Substitutions in a nanobody designed against a CCHC-type zinc finger protein

The target is a CCHC-type zinc finger protein from Anthemideae, or possibly one domain of it: MTTSVGNNSVLRSFFEKQKLTGPNFIDWYRQLRIILSAEDKETYLEHPIPAAPVATPGHPVLPETLAAHTAWVKGSKDIAAFMLMTMDLEIQRNLTHLGAYDMLQELKTMFAQQAEQELLQTAREFHSCKQEEGFRESGRF

The starting binder is a 115-residue nanobody: QVQLVESGGALVQPGGSLRLSCAASGFTVSRNSMRWYRQAPGKEREWVAGMYIAGGTTSYEDSVKGRFTISRDDARNTVYLQMNSLKPEDTAVYYCNVFRGTFYWGQGTQVTVSS

Co-folded model of the target and the binder:
């Protein structure tokens, strides 16, 4: 009778109210990973949906193998739907056809490059007075 | 600055073929996901095809799958949409886009499929 579901529902509710933007992408991604880690679902962000199992001569697809693939597809789509709730309509239209892994890769393309370029631009603008030691490019998640 | 210029739209007969081009400047197509949309008269703009930076990974709307092919030429910084077996329902203004902080769109190119 664990209560971990109750704590994660609060985190999910808070996350769902955020709007994904370029500047907040790194924090958005960190929060998403925390939520999914608590639910043991990070794997849907780490791997694409596997290829559907295919029978070979003499080797039919086992029922448990097919069930595992079906569960993977559902889990990936559920996480993708959760991610979409934080996006405006135009972003949703661009991403709604993707599973969670592919959606995350696309979001990295859309927002992480911008965040890195904005950080580099800021560093160049302030370089004459003080160098920004220790500040790292943050697009490596 | 980011700029996208579509070209290649034309009047074609049903069953015909057409290749659209999207010339990009201000960024490199090989490092950005590129998408084609279309807008028929009186309808909302709809996604048609996309290519992401994962080295030629592509996706297509069901109604065009098997007929349309997205590709790119990195040396020319250009994205293409090869359209085969064209139908009257494919009549629309075709746009390419890229997201770089916001969505950038080209001016569009008109494709008309009519007998």
């Amino acid at each position: 009778m664990t209560t971990s579901v109750g704590n994660n529902s609060v985190l999910r509710s808070f996350f769902e109210k955020q709007k994904l933007t370029g500047p907040n992408f790194i924090d958005w991604y960190r929060q998403l990973r925390i939520i999914l880690s608590a639910e043991d679902k990070e794997t849907y962000l780490e791997h694409p949906i596997p290829a559907a199992p295919v029978a070979t001569p003499g080797h039919p697809v086992l029922p448990e193998t097919l069930a595992a693939h079906t569960a993977w597809v559902k889990g990936s789509k559920d996480i993708a739907a959760f991610m979409l709730m934080t996006m405006d309509l135009e972003i949703q239209r661009n991403l709604t056809h993707l599973g969670a892994y592919d959606m995350l890769q696309e979001l990295k393309t859309m927002f992480a490059q911008q965040a890195e370029q904005e950080l580099l631009q800021t560093a160049r603008e302030f370089h004459s007075c003080k160098q920004e030691e220790g500040f790292r490019e943050s697009g490596r998640f | 600055q980011v700029q996208l210029v579509e070209s290649g739209g034309a009047l074609v007969q049903p069953g015909g073929s057409l290749r659209l081009s999207c010339a990009a400047s201000g960024f490199t197509v090989s490092r950005n996901s590129m998408r084609w949309y279309r807008q028929a008269p009186g309808k909302e703009r709809e996604w048609v095809a996309g290519m992401y930076i994962a080295g030629g990974t592509t996706s297509y709307e069901d109604s065009v799958k098997g007929r349309f092919t997205i590709s790119r030429d990195d040396a020319r910084n250009t994205v293409y949409l090869q359209m085969n077996s064209l139908k009257p329902e494919d009549t629309a203004v075709y746009y390419c886009n890229v997201f770089r902080g916001t969505f950038y769109w080209g001016q569009g190119t008109q494709v008309t499929v009519s007998s």

The site is mostly helical, comprising target residues E90, I91, R93, N94, L95, Y101, D102, Q105, E106, T109, M110 and F111, with P48, H97 and L98 in loops. Both chains are numbered sequentially, without an antibody numbering scheme. All structures and changes in binding described here come from a predictive model, and none is measured in the lab. Each mutant is built on and compared with the template, the best design so far. The first template is the starting nanobody, which the model cannot place on the target with confidence.

F103->L, in the binder's CDR3, lowers predicted affinity. An aromatic ring gives way to a smaller aliphatic side chain, but neither version has a reliable pose, so the drop cannot be traced to a contact.

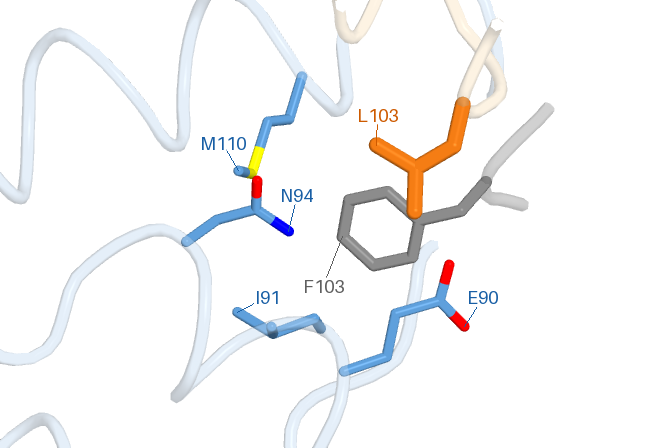
F103->L is shown with target E90, I91, N94 and M110, with the old side chain in gray, the new one in orange and target residues in blue. Dashes in these pictures mark polar contacts in a single prediction; the text follows the consensus of the predictions, so the two can differ.

The mutant S33->K/Y52->I is less likely to bind, by the model. It puts a long, positive side chain in place of a small hydroxyl in CDR1 and removes an aromatic ring from CDR2. The pose stays uncertain, and the two effects cannot be separated.

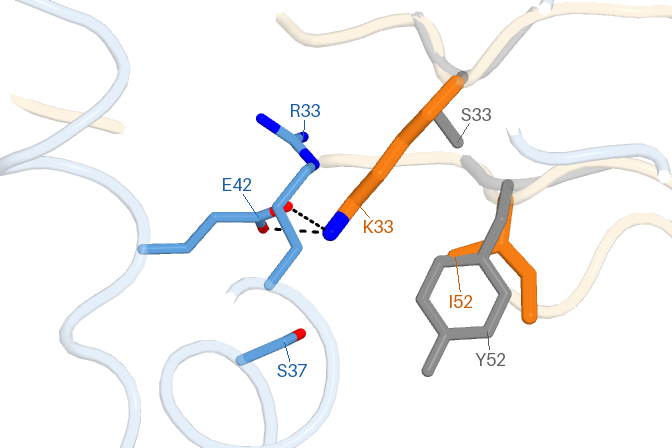
S33->K/Y52->I is shown with target R33, S37 and E42, with the old binder laid onto the new pose.

F99->L/G101->L/F103->Y is predicted to diminish binding. CDR3 loses one ring, gains a hydroxyl on another and trades a flexible glycine for leucine. There is no dependable interface to show which change matters.

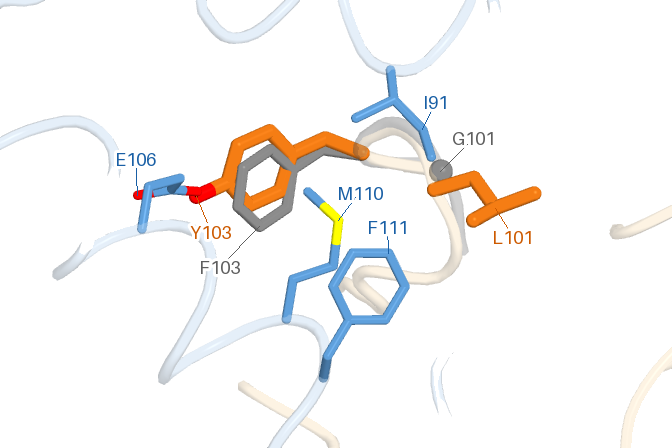
G101->L and F103->Y are shown with target I91, E106, M110 and F111, with the old binder laid onto the new pose.

With S59->D, predicted affinity is about the same. A negative charge at this CDR2 position does not settle the nanobody on the target, and it is not kept.

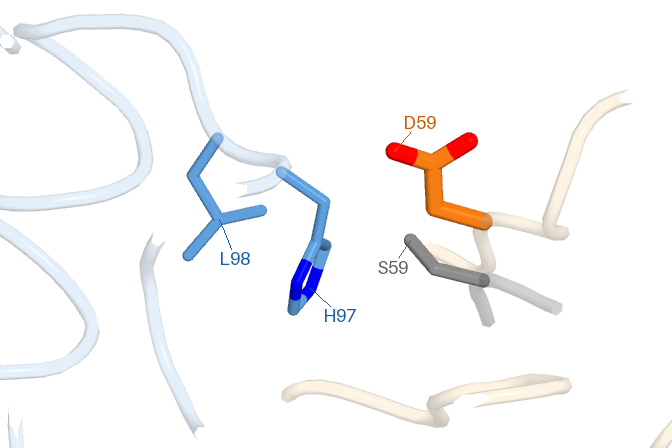
S59->D is shown with target H97 and L98.

With R35->E, predicted affinity falls. The substitution reverses a charge in CDR1, but the placement remains too doubtful for contacts to explain the result. The starting sequence is still the template.

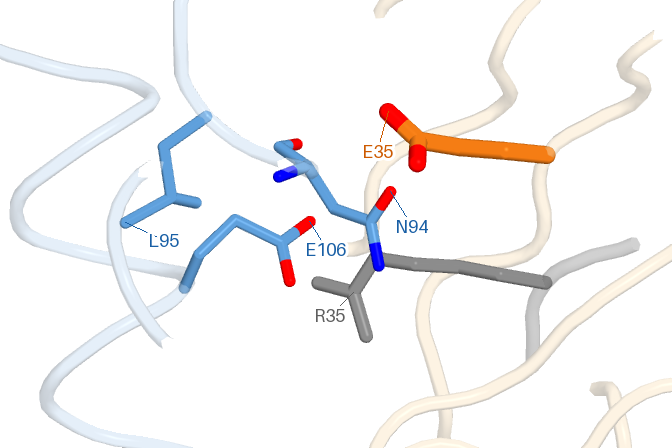
R35->E is shown with target N94, L95 and E106.

G55->T is predicted to boost binding. The nanobody now has a credible pose, in which the new CDR2 threonine rests against target Q105. Glycine has no side chain to offer, so threonine may help by adding contact surface, by restricting the loop's motion, or both. This mutant becomes the template.

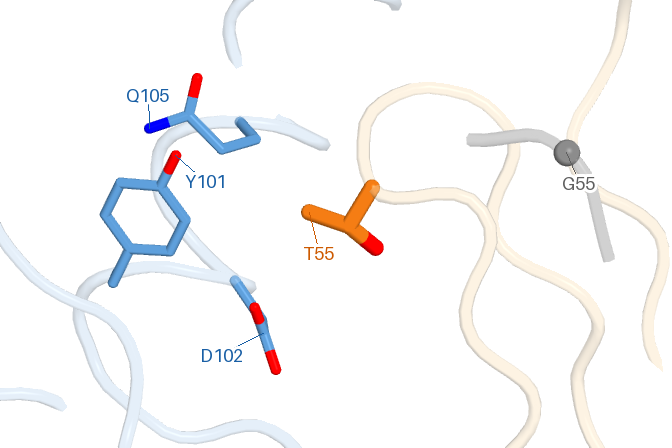
G55->T is shown with target Y101, D102 and Q105, with the old binder laid onto the new pose.

R31->K leaves predicted affinity essentially unchanged. Both side chains are positive, and neither makes a consistent contact with the target from this CDR1 position. Binder I53 picks up a contact with target T109, to no evident benefit, and the template keeps R31.

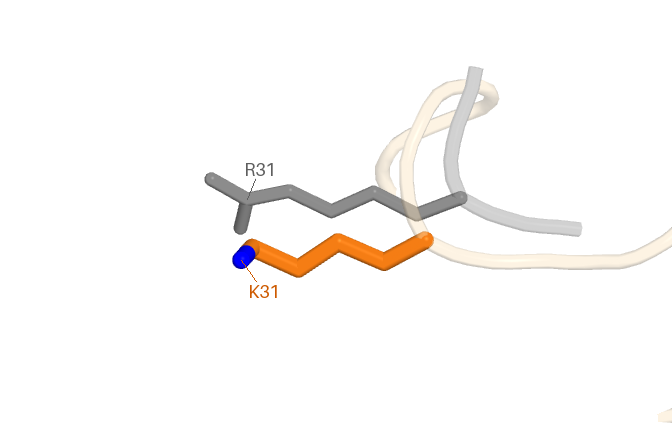
R31->K is shown with no target residue near enough to draw.

With R35->F/I53->V, predicted affinity rises. Binder R35 lies against target N94 and forms a salt bridge with target E106, whereas phenylalanine keeps only the N94 contact. In CDR2, I53 has no consistent contact, but in the mutant the backbones of V53 and A54 both hydrogen-bond to target E106. Binder Y52 gains a hydrogen bond to the backbone of target N94, and binder Y37 shifts its packing from N94 to R93. Binder T55 and F103 lose their contacts with target Q105 and N94, respectively.

A salt bridge can thus be given up in a change the model favors. One reading is that removing the arginine frees target E106 to engage the CDR2 backbone while the ring still covers N94, although neither substitution is tested alone. Both enter the template.

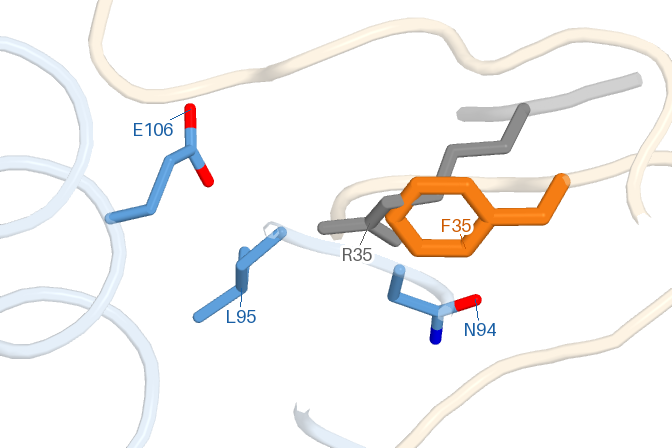
R35->F is shown with target N94, L95 and E106.

The mutant Y52->I/F99->W/F103->A is far less likely to bind, by the model. In the template, binder Y52 hydrogen-bonds to the backbone of target N94 and lies against L98 and E106. Binder F99 covers target M110 and F111, and binder F103 sits on target E90 and I91. The mutant has no reliable pose. Isoleucine lacks the tyrosine's hydroxyl, alanine removes most of a side chain, and tryptophan may be too bulky, so any of the three could contribute.

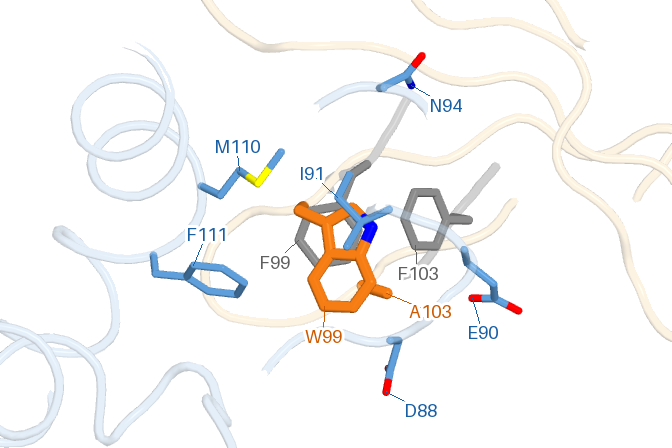
F99->W and F103->A are shown with target D88, E90, I91, N94, M110 and F111.

F35->I/F99->I sharply lowers predicted affinity. The rings that meet target N94 and the M110 and F111 patch are both replaced, and the model can no longer place the binder confidently. Isoleucine is hydrophobic too, but smaller and branched near the backbone, which suggests that shape or reach matters in at least one of these positions.

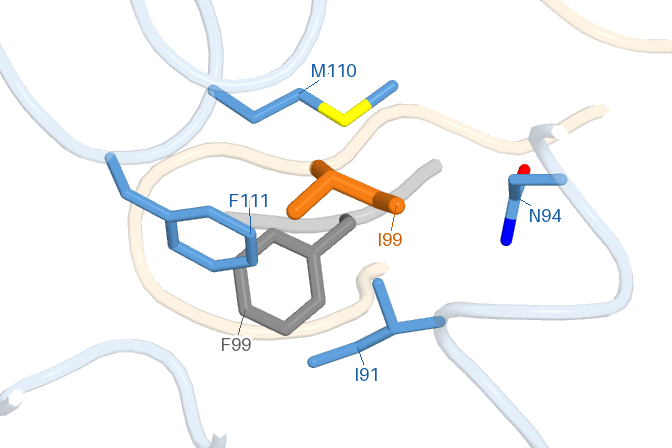
F99->I is shown with target I91, N94, M110 and F111.

With F35->P, predicted affinity is much lower. The ring that rests on target N94 is gone, and so is the defined pose. Here a single substitution is responsible. However, proline also removes a backbone hydrogen-bond donor and fits poorly in a beta strand, so the cost may reflect a disturbed nanobody as well as a lost contact.

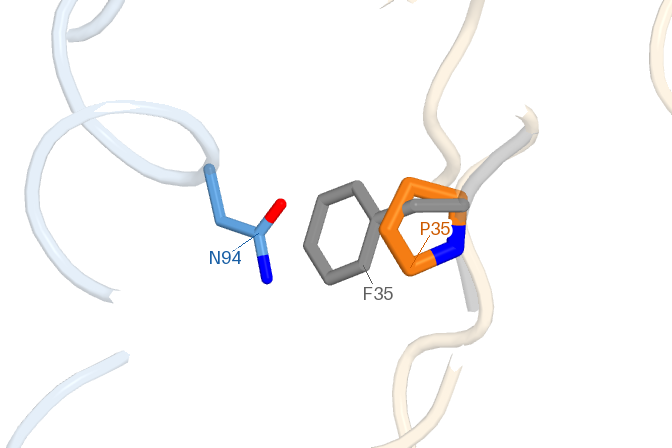
F35->P is shown with target N94, with the mutant laid onto the template's pose.

R31->W/T55->V is predicted to diminish binding. Binder residue 31 only grazes target T109, whether as arginine or tryptophan. Binder V55 keeps the threonine's contact with target D102 and adds a backbone hydrogen bond to target E106. Two other hydrogen bonds disappear, from the binder's V53 backbone to target E106 and from binder N97 to target N94. These losses may outweigh the gain, though they cannot be assigned to either substitution.

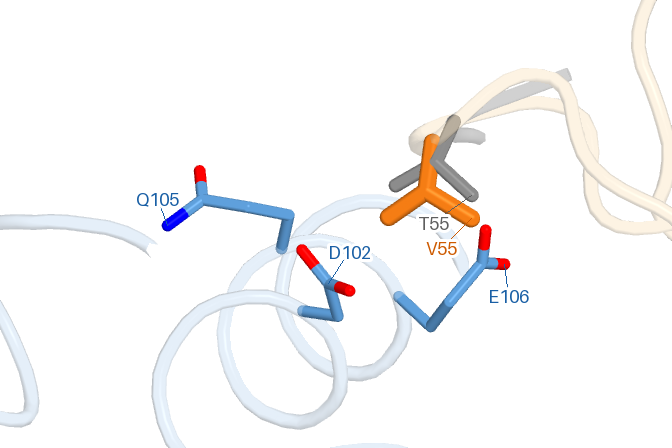
T55->V is shown with target D102, Q105 and E106.

For R31->F/F35->L/F99->M, predicted affinity falls steeply. The template's R31 only brushes target T109, while its F35 and F99 sit against target N94 and the M110 and F111 patch. The mutant has no dependable pose. As with the two isoleucines, aliphatic side chains seem a poor replacement for this pair of rings, though the change at 31 may also contribute. The template keeps both phenylalanines.

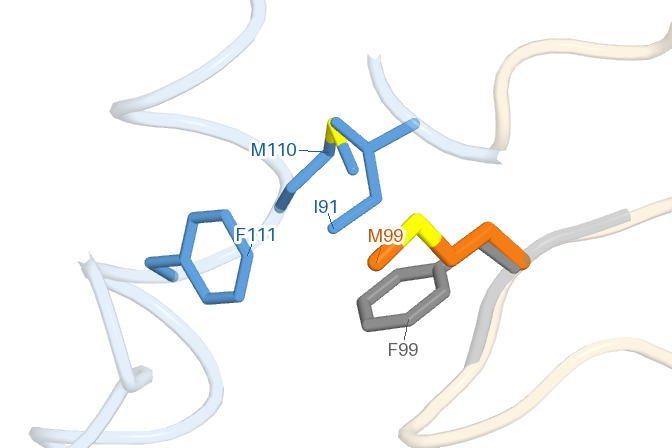
F99->M is shown with target I91, M110 and F111, with the mutant laid onto the template's pose.

The mutant T58->I is more likely to bind, by the model. Neither side chain at this CDR2 position touches the target consistently, so direct contacts do not explain the gain. Binder T55 does regain its contact with target Q105, which may reflect a shift in how the loop sits. I58 joins the template.

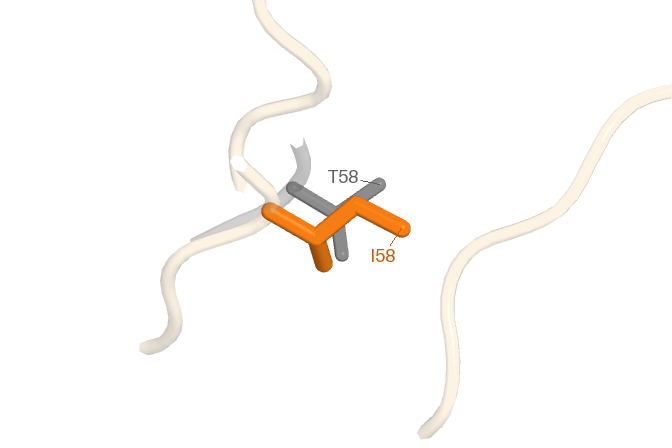
T58->I is shown with no target residue near enough to draw.

With T55->R/S59->N/T102->R, predicted affinity is higher. Binder T55 touches target D102 and Q105. The longer arginine keeps both contacts, reaches target P48 and Y101, and forms a salt bridge with D102. Binder residue 59 goes from skimming target H97 to skimming H97 and L98, while binder residue 102 has no consistent contact before or after. R55 is the most plausible contributor, since its length and charge suit this acidic spot, but it is not tested alone. All three substitutions are kept.

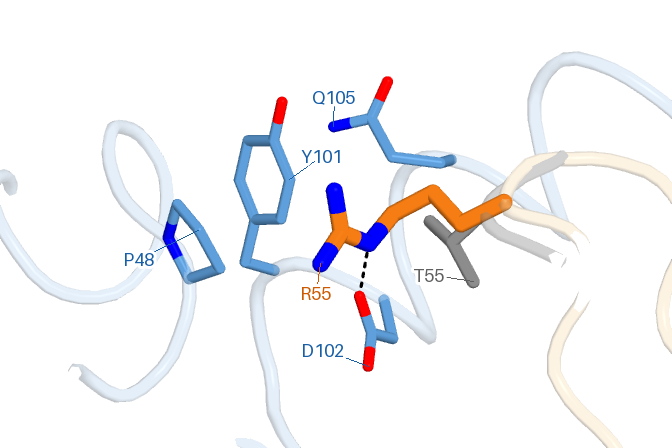
T55->R is shown with target P48, Y101, D102 and Q105.

This mutant is the best design overall, with a confidently modelled interface and far higher predicted affinity than the start. It carries R35->F/I53->V/G55->R/T58->I/S59->N/T102->R, giving the sequence: QVQLVESGGALVQPGGSLRLSCAASGFTVSRNSMFWYRQAPGKEREWVAGMYVARGTINYEDSVKGRFTISRDDARNTVYLQMNSLKPEDTAVYYCNVFRGRFYWGQGTQVTVSS

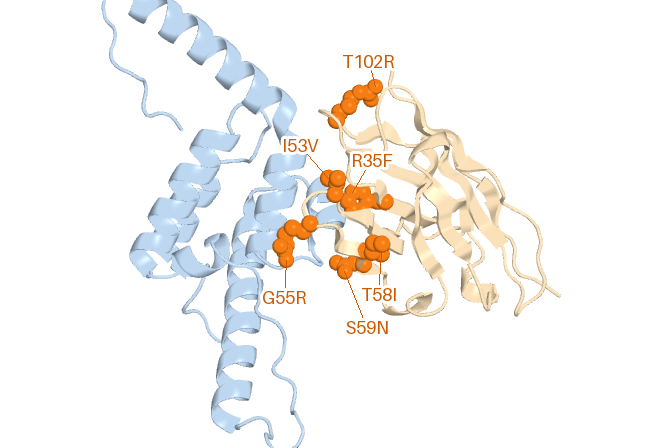
The whole final complex is shown with the target in pale blue, the binder in pale orange and the side chains that differ from the start as orange spheres.

The predictions favor a binder that surrounds two polar target residues, N94 and E106, with packing and hydrogen bonds. Target N94 is met by the rings of binder F35 and Y52 and by hydrogen bonds from binder Y37, Y52 and N97. Target E106 takes hydrogen bonds from the small binder residue S33 and from the backbone at V53 and A54, and it does not appear to need a salt bridge from position 35.

Around that center, the favored binder has aromatic side chains: F99 on target M110 and F111, F103 on target E90 and I91, and the framework's Y37 and W47 on target R93 and H97, respectively. At binder position 55, the predictions favor a side chain over glycine, and the best design uses a long, positive one to reach target D102 and its neighbors. Isoleucine is preferred to threonine at binder position 58, apparently for indirect reasons, while positions 31, 59 and 102 make little direct contact.

By the model, the changes to avoid are proline at binder position 35, replacing several of the rings at 35, 52, 99 and 103 at once, even with other hydrophobic residues, and substitutions that gain one contact at the expense of the hydrogen bonds around target N94 and E106.